# Mutating an antibody against the thioesterase PaaI

The surface this antibody covers on acyl-coenzyme A thioesterase PaaI, from Actinomycetota, takes in the N-terminus, a nonpolar patch between helices and a strand, and an acidic loop. All structures and binding changes here are computed predictions, and none is a measurement.

Target: MQRDRASAALGMTVQVDEPGRAVVSMVVRDDMLNGFSITHGGMMFSLADTAFALACNEDDRVTVAAGADITFLKSTTAGQTLTATAVRRVISGRTGLYDVTVTDETGDAVAEFRGRSVITNRA

Starting antibody: VH: EVQLVESGGGLVQPGGSLRLSCAASGFLFWKSVIHWVRQAPGKGLEWVASIQLYFGTTYYADSVKGRFTISADTSKNTAYLQMNSLRAEDTAVYYCARGLQGGVVRDAFAYWGQGTLVTVSS VL: DIQMTQSPSSLSASVGDRVTITCRASQSISSYLAWYQQKPGKAPKLLIYSASTLQSGVPSRFSGSRSGTDFTLTISSLQPEDFATYYCQQAYSPLSTFGQGTKVEIK

Modelled complex:
């Protein structure tokens, strides 16, 4: 697996990395805002997706994303610390479902994300 | 089983360079953090450098900053410590280590290699 | 820089003794404190993490505790295999630091 250049550019840090569970945080910078001076939805997606990628790669088998959706619940802005918590919901065969909640510093949910993963045959 | 194996130690003159390797197996290397810790003969443990491989983020002790570079090759499951401008006080056994949680920098070091000796002497 | 001050630097004890080693942090590190055992010629072995959580496979005679910035490793009944050097480590900062070590010797 190559280094995740997109996540590195966004200044993400890993707080938890356990089988089926990952927590990643990111401080929202001014260059992450949209034209309304709120956090760009793509930045929220990137944070949630990073937590999902770490959580779904639980063992030596490579697991890839098959799809994802996100619902934005509350706006955020520069200076806030966002935390994405990814947890395994279920694995059925080679397909996994993972839920990611993005919270602000108060613990309020600001986005909900669901990722669908596929375990590959490659180790 | 998590395994870490250091290599590349040896005798080198002051001002010289040496590259240490840490071959890893039994865990997902590409998302992990690798640490280097050294121990001078008869002395205590000193953390040297860390790399979070998923992001490529590096951390260095002040004593080695500017002289040592930590890196990795995920295709070979191997981390490296490039040591330049070596000094007598760099003489130590160098260990590589991994935390309890593979991707977390702020962690206790649960897995250690056997160490490789670096001797810096005229 | 977070300094870890460990005491004593050495101690002599007999099999069966209760042994206590302390480590003081120069600032708050929450419970991000680990204890290691090291025997001559060997790599360190993790005993305790998060100040008081016993690592898998470590005997229950080892325990850890925290009071503010003071941390204690206790061996309730010293065994022959426990003669070693012990280190504390703060994992609060990415710039990790170790105490200077405590050598436990046979009396």
């Amino acid at each position: 697996m190559q280094r995740d250049r997109a996540s590195a550019a966004l200044g993400m840090t890993v707080q938890v990395d356990e089988p089926g569970r990952a927590v990643v945080s990111m401080v929202v910078r001014d260059d992450m805002l949209n034209g309304f001076s709120i956090t760009h939805g793509g930045m929220m997606f990137s944070l949630a997706d990073t937590a999902f990628a770490l959580a779904c790669n639980e063992d030596d088998r490579v697991t890839v994303a098959a799809g994802a959706d996100i619902t934005f619940l509350k706006s955020t802005t520069a200076g806030q610390t966002l935390t994405a918590t990814a947890v395994r919901r279920v694995i059925s065969g080679r397909t996994g479902l993972y839920d990611v909640t993005v919270t602000d510093e108060t613990g309020d949910a600001v986005a909900e994300f669901r990722g669908r993963s596929v375990i590959t045959n490659r180790a | 089983e998590v395994q870490l194996v250091e290599s590349g130690g040896g005798l080198v003159q002051p001002g010289g360079s040496l590259r240490l390797s840490c071959a890893a197996s039994g865990f997902l290397f590409w998302k992990s953090v690798i640490h280097w810790v050294r121990q001078a003969p008869g002395k205590g443990l000193e953390w040297v450098a860390s790399i979070q491989l998923y992001f490529g983020t590096t951390y260095y002790a002040d004593s080695v900053k500017g002289r040592f570079t930590i890196s990795a090759d995920t295709s070979k499951n191997t981390a490296y410590l490039q040591m330049n401008s070596l000094r007598a006080e760099d003489t130590a056994v160098y260990y590589c280590a991994r935390g309890l949680q593979g991707g977390v920098v702020r962690d206790a070091f649960a897995y250690w290699g056997q160490g490789t000796l670096v001797t810096v002497s005229s | 820089d977070i300094q870890m001050t460990q005491s004593p630097s050495s101690l002599s004890a007999s099999v069966g003794d209760r042994v206590t080693i302390t480590c003081r942090a120069s600032q708050s590190i929450s419970s991000y404190l680990a204890w290691y055992q090291q025997k001559p010629g060997k790599a360190p072995k993790l005993l305790i993490y998060s100040a008081s959580t016993l690592q898998s496979g470590v005997p229950s005679r080892f325990s850890g505790s925290r009071s503010g910035t003071d941390f204690t490793l206790t061996i309730s009944s010293l065994q022959p295999e426990d003669f070693a050097t012990y280190y504390c480590q703060q994992a609060y900062s990415p710039l990790s630091t170790f105490g200077q070590g405590t050598k436990v010797e046979i009396k």

HC and LC denote the antibody's heavy and light chains, each numbered sequentially. The starting contacts come from HC loops, with none from the LC. Each trial is compared with the template, the best design so far, and its mutations are kept only if it becomes the new template.

## Trial 1: HC L53W and G102R

Problem: What follows from enlarging two residues, with L53W in CDR-H2 and G102R in CDR-H3?

Solution: The variant is predicted to bind more tightly and becomes the template. Both old residues only graze the target. HC W53 rests against target Q2 and R3, while HC R102 forms a salt bridge with target D17 and a hydrogen bond to the E58 backbone. Either mutation could supply the gain.

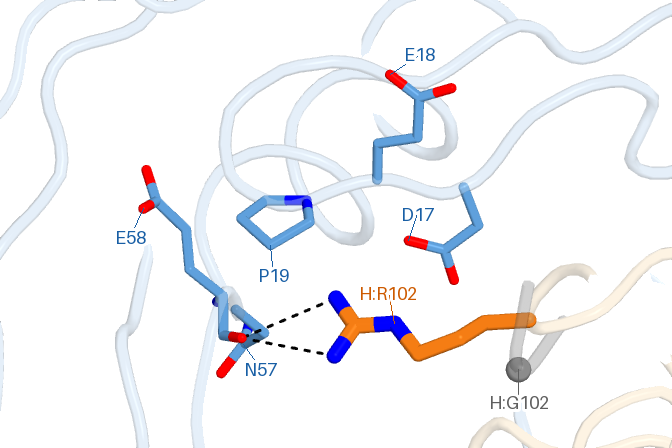
HC G102R near target D17 and E58, with the old side chain gray, the new one orange and target residues blue. Dashes in these pictures mark polar contacts in a single prediction; the text counts only contacts that most of the models share.

## Trial 2: HC W53L and Q101R

Problem: What if W53L restores leucine while Q101R adds charge to CDR-H3?

Solution: Predicted binding is stronger, making this the template. The contacts do not explain it: HC L53 gives up tryptophan's hold on target Q2 and R3, and HC R101, like the glutamine, only brushes target Q15. Longer-range attraction to this acidic surface may contribute.

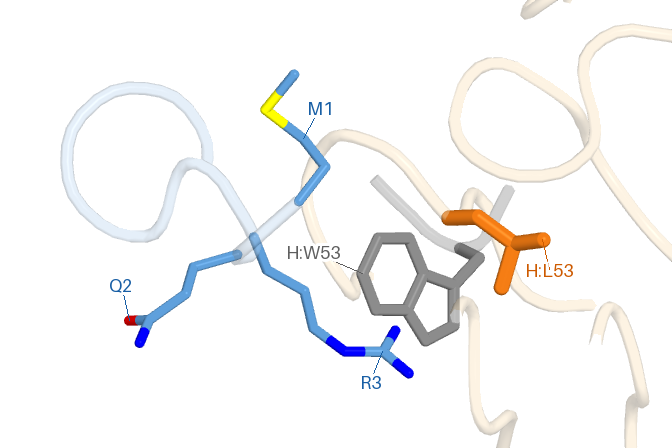
HC W53L beside target M1, Q2 and R3.

## Trial 3: HC L28F

Problem: How does an aromatic ring fare in CDR-H1 with L28F?

Solution: It scores below the template. Both side chains lie against target D59 and D60, so the contacts show no clear cause. The bulkier ring may suit this charged loop less well.

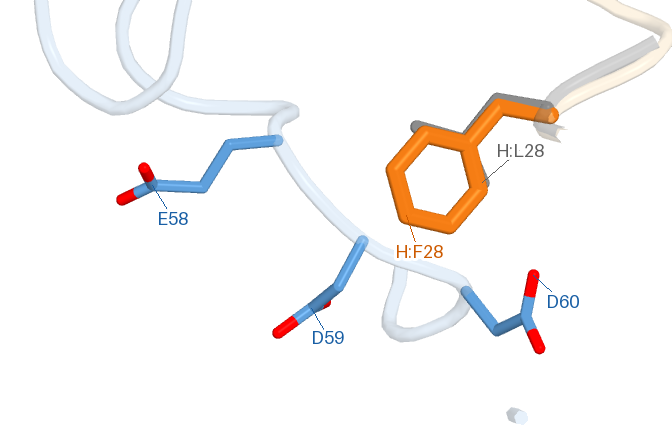
HC L28F beside target E58, D59 and D60.

## Trial 4: HC K31A and F55Y

Problem: What happens when K31A shortens a CDR-H1 side chain and F55Y adds a hydroxyl in CDR-H2?

Solution: The variant is predicted to bind far worse and cannot be placed reliably. Alanine cannot reproduce HC K31's salt bridge to target D17 or its hydrogen bonds to the L54 and N57 backbone. Tyrosine would bring a polar group toward target M12 and V14, where HC F55 sits. Either could be costly.

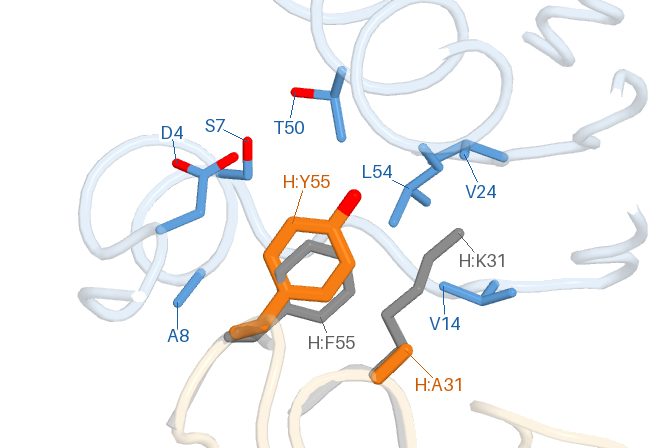
HC K31A and F55Y laid onto the template's pose, near target S7, V14 and L54.

## Trial 5: HC L28K and F55L

Problem: How does a new charge from L28K combine with ring removal by F55L?

Solution: Predicted binding is much weaker. HC K28 hydrogen-bonds to the target D59 backbone but leaves D60. HC L55 keeps target S7 and A8 while losing M12, T13, V14 and T50. An underfilled patch is a plausible cause, though the mutations are not separated.

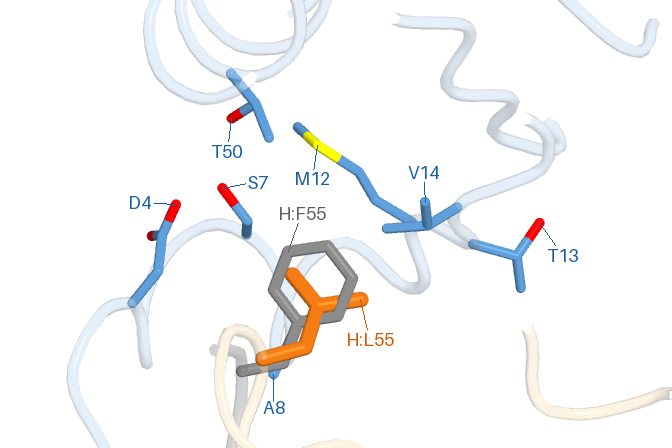
HC F55L near target S7, A8, M12 and V14.

## Trial 6: HC F55I

Problem: What does a branched hydrocarbon do in CDR-H2 with F55I alone?

Solution: It is predicted to destabilize the complex greatly. HC I55 retains target S7, A8, M12 and V14 and gains a backbone hydrogen bond to R3, but misses T13 and T50. HC R102 also loses target D17. Being hydrophobic seems insufficient here; the ring's shape and reach probably matter.

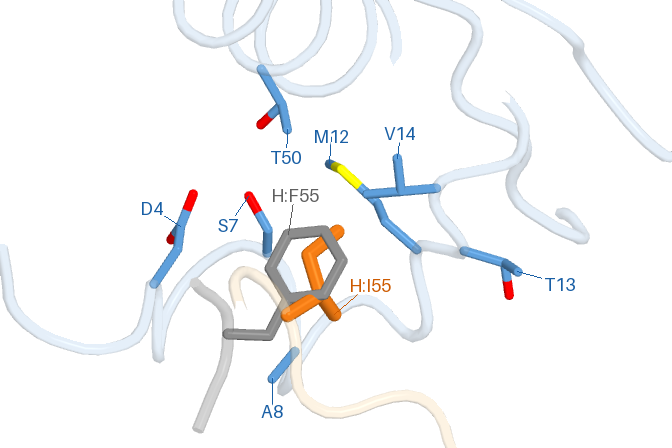
HC F55I near target M12, T13, V14 and T50.

## Trial 7: HC K31S and R102S

Problem: What comes of trading two basic residues for serines, with K31S and R102S?

Solution: The pair scores far below the template, and its position on the target is uncertain. Both original side chains form salt bridges with target D17. Short, neutral serines presumably leave that carboxylate without a charged partner.

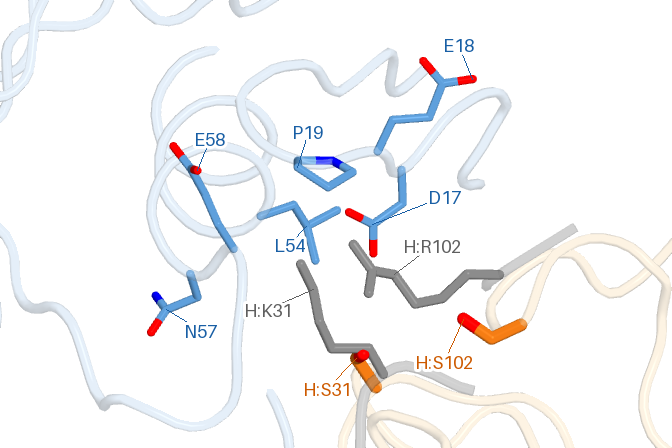
HC K31S and R102S laid onto the template's pose, near target D17, N57 and E58.

## Trial 8: HC L53G and V104T

Problem: How does the antibody respond to L53G in CDR-H2 with V104T in CDR-H3?

Solution: It is predicted to bind much more weakly. HC V104 sits against target V14 and Q15, which the more polar threonine scarcely reaches, and HC R102 loses its salt bridge to target D17. HC G53 only skims target R3, as leucine does, but might loosen its loop.

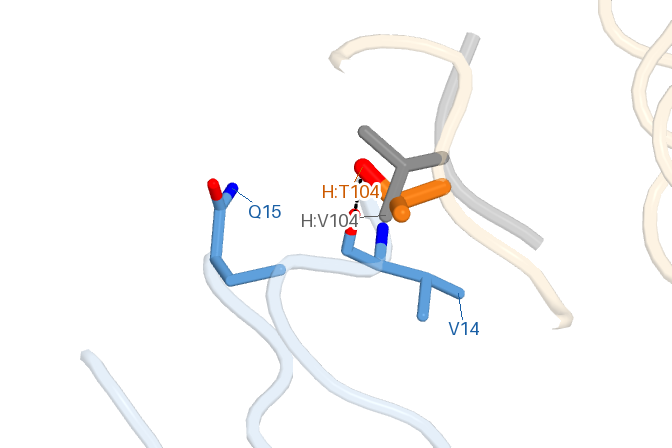
HC V104T beside target V14 and Q15.

## Trial 9: HC Y54E and F55Q

Problem: What if Y54E and F55Q make neighbouring CDR-H2 aromatics polar?

Solution: Predicted binding is far weaker, with no dependable arrangement of the complex. In the template, HC Y54 lies against target D4 and L54 and makes a backbone hydrogen bond with D4. Glutamate may repel that aspartate, while glutamine offers little to the nonpolar patch.

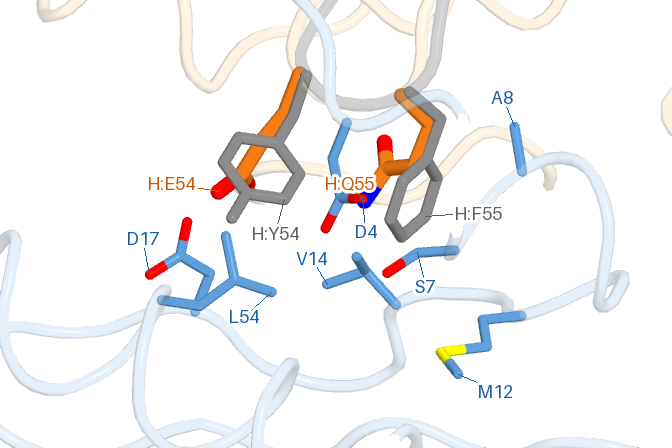
HC Y54E and F55Q laid onto the template's pose, near target D4, M12 and L54.

## Trial 10: HC Y54H and F55A

Problem: What is the effect of smaller side chains there, with Y54H and F55A?

Solution: The variant scores far lower, and its placement is unresolved. Histidine keeps a ring but may fall short of target L54. Alanine would vacate most of the space against target M12, V14 and T50.

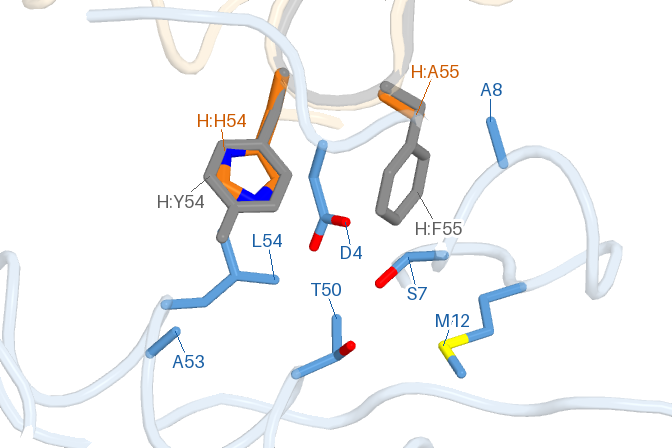
HC Y54H and F55A laid onto the template's pose, near target D4, T50 and L54.

## Trial 11: HC L28I and G103M

Problem: What results from reshaping a side chain with L28I and adding one in CDR-H3 with G103M?

Solution: The pair is predicted to stabilize the complex and becomes the template. Where glycine hardly meets the target, HC M103 lies against V14, D17 and L54. HC I28 keeps target D59 but leaves D60, and HC R102 loses its salt bridge to target D17. New nonpolar packing may outweigh those losses, though neither mutation is tested alone.

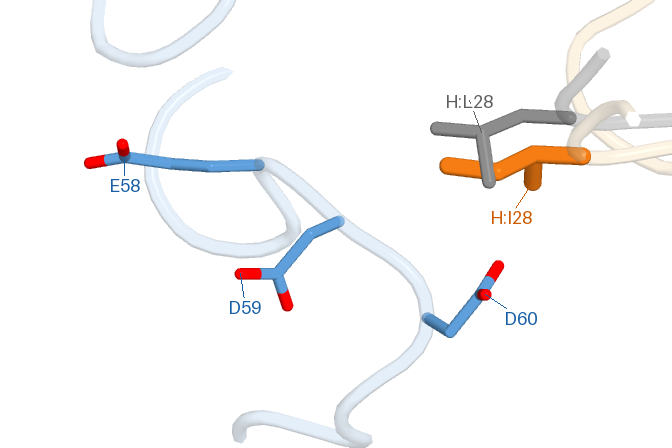
HC L28I beside target E58, D59 and D60.

## Trial 12: HC Y54R

Problem: How does a positive charge fare in CDR-H2 with Y54R?

Solution: The antibody is predicted to bind far worse and has no trustworthy placement. HC Y54 touches target M1, D4 and L54 and hydrogen-bonds to D4. Arginine could in principle pair with D4, but probably replaces the ring's packing poorly.

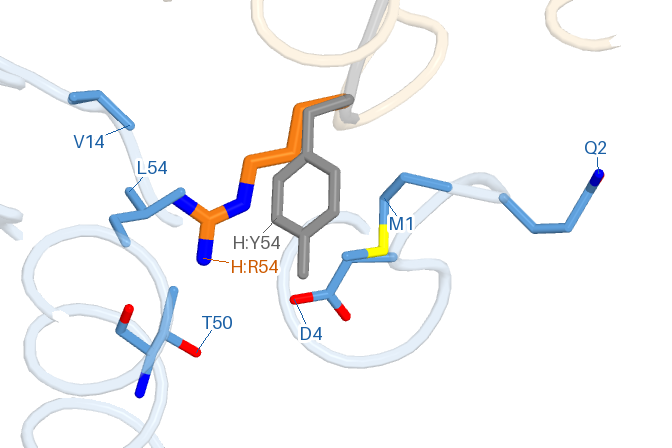
HC Y54R laid onto the template's pose, near target M1, D4 and L54.

## Trial 13: HC K31R and R102S

Problem: What happens when K31R preserves one charge and R102S removes another?

Solution: Predicted binding is much weaker. HC R31 keeps lysine's salt bridge and hydrogen bonds but packs less closely. HC S102 hydrogen-bonds to target D17 yet loses the E58 backbone. Contacts from HC I28 to target D59 and HC W30 to target N57 also vanish, suggesting a looser fit along the acidic loop.

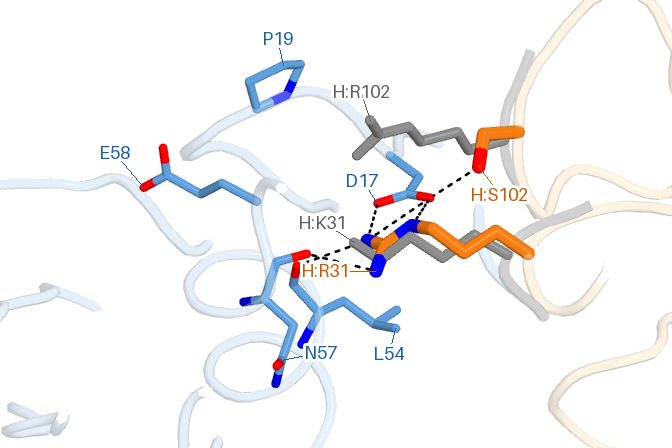
HC K31R and R102S near target D17, N57 and E58.

## Trial 14: HC Y54I and F55Y

Problem: What follows when Y54I and F55Y move tyrosine one place along CDR-H2?

Solution: The variant scores far below the template, and how it would sit is unclear. Isoleucine lacks the ring that meets target M1 and L54 and cannot make a side-chain hydrogen bond to D4. Tyrosine's hydroxyl may also fit poorly near target M12 and V14.

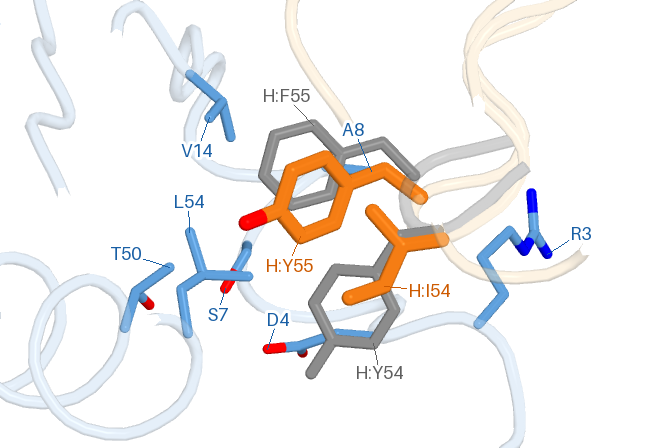
HC Y54I and F55Y near target D4, V14 and L54.

## Trial 15: HC L53W

Problem: What does L53W do by itself in the present template?

Solution: It is predicted to bind more tightly and is carried forward. Leucine only grazes target R3, whereas the broad indole covers M1, Q2 and R3. That apparently outweighs lost hydrogen bonds from HC Y54 to target D4 and HC T74 to target M1. In hindsight, Q101R may account for trial 2's gain, although the backgrounds differ.

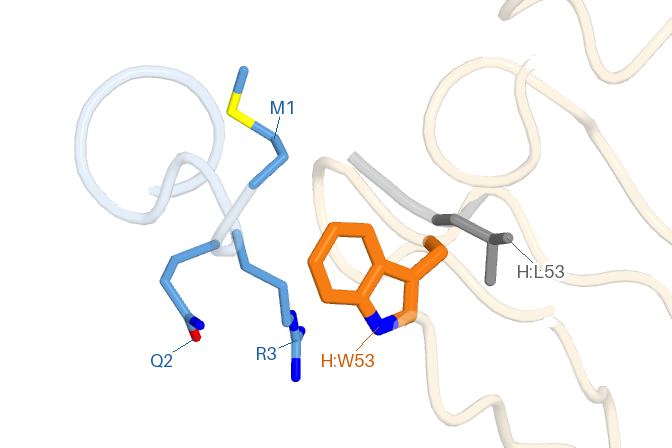
HC L53W beside target M1, Q2 and R3.

## Trial 16: HC Y54L and F55H

Problem: How do an aliphatic residue and a polar ring fare with Y54L and F55H?

Solution: They are predicted to destabilize the complex severely. HC L54 keeps the backbone hydrogen bond with target D4 but loses target Q2 and L54. HC H55 retains target D4 and S7 but not M12, V14 or T50. Both withdraw from the nonpolar patch, a likely cause.

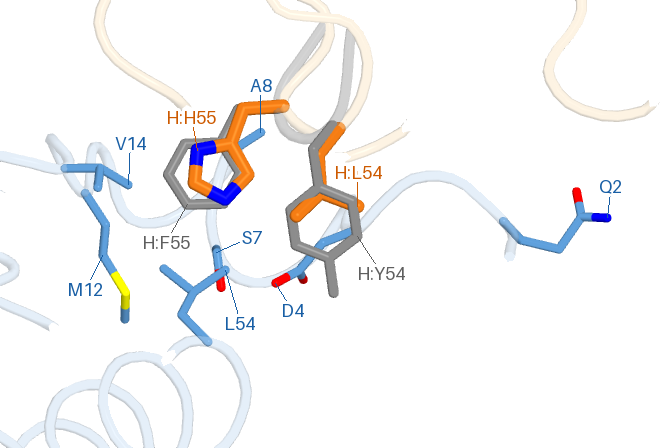
HC Y54L and F55H near target D4, M12, V14 and L54.

## Trial 17: HC G56A

Problem: What does one extra methyl group do in CDR-H2 with G56A?

Solution: The variant is predicted to bind worse, although HC A56 meets target R3 more closely than glycine does. The contacts leave this unexplained; the loop may need glycine's backbone freedom.

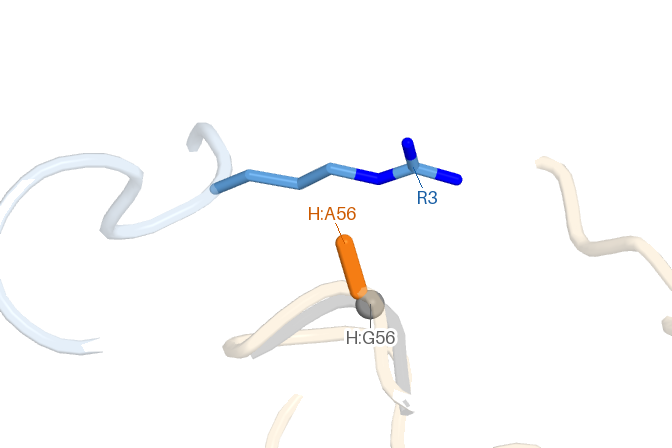
HC G56A beside target R3.

## The final design

The best design comes from trial 15 and is predicted to bind far better than the start, with a confidently modelled interface. It carries HC L28I, L53W, Q101R, G102R and G103M, and the LC is unchanged.

Final antibody: VH: EVQLVESGGGLVQPGGSLRLSCAASGFIFWKSVIHWVRQAPGKGLEWVASIQWYFGTTYYADSVKGRFTISADTSKNTAYLQMNSLRAEDTAVYYCARGLRRMVVRDAFAYWGQGTLVTVSS VL: DIQMTQSPSSLSASVGDRVTITCRASQSISSYLAWYQQKPGKAPKLLIYSASTLQSGVPSRFSGSRSGTDFTLTISSLQPEDFATYYCQQAYSPLSTFGQGTKVEIK

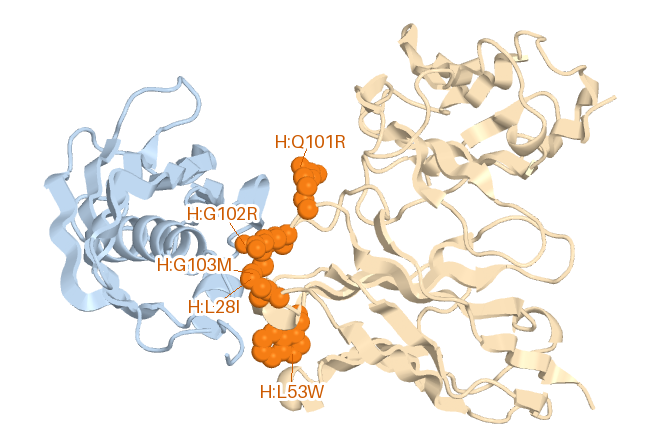
The whole final complex, with the target pale blue, the antibody pale orange and side chains that differ from the start as orange spheres.

## What this target wants from a binder

The predictions favor an aromatic run in CDR-H2: HC W53 over the target's N-terminus, HC Y54 between target D4 and L54, and HC F55 against target M12, V14 and T50. Single mutations support each choice.

Around target D17 and the acidic loop, they favor basic side chains: HC K31, which forms a salt bridge and backbone hydrogen bonds, HC R102, and possibly HC R101. Nonpolar HC M103 and V104 cover the target strand, while HC I28 and W30 meet target D59 and N57 respectively. Evidence for these is less direct, since they change only in pairs or, for HC W30, not at all.

The predictions argue against replacing HC Y54 or F55, stripping charge from HC K31 or R102, putting phenylalanine at HC 28, or enlarging HC G56.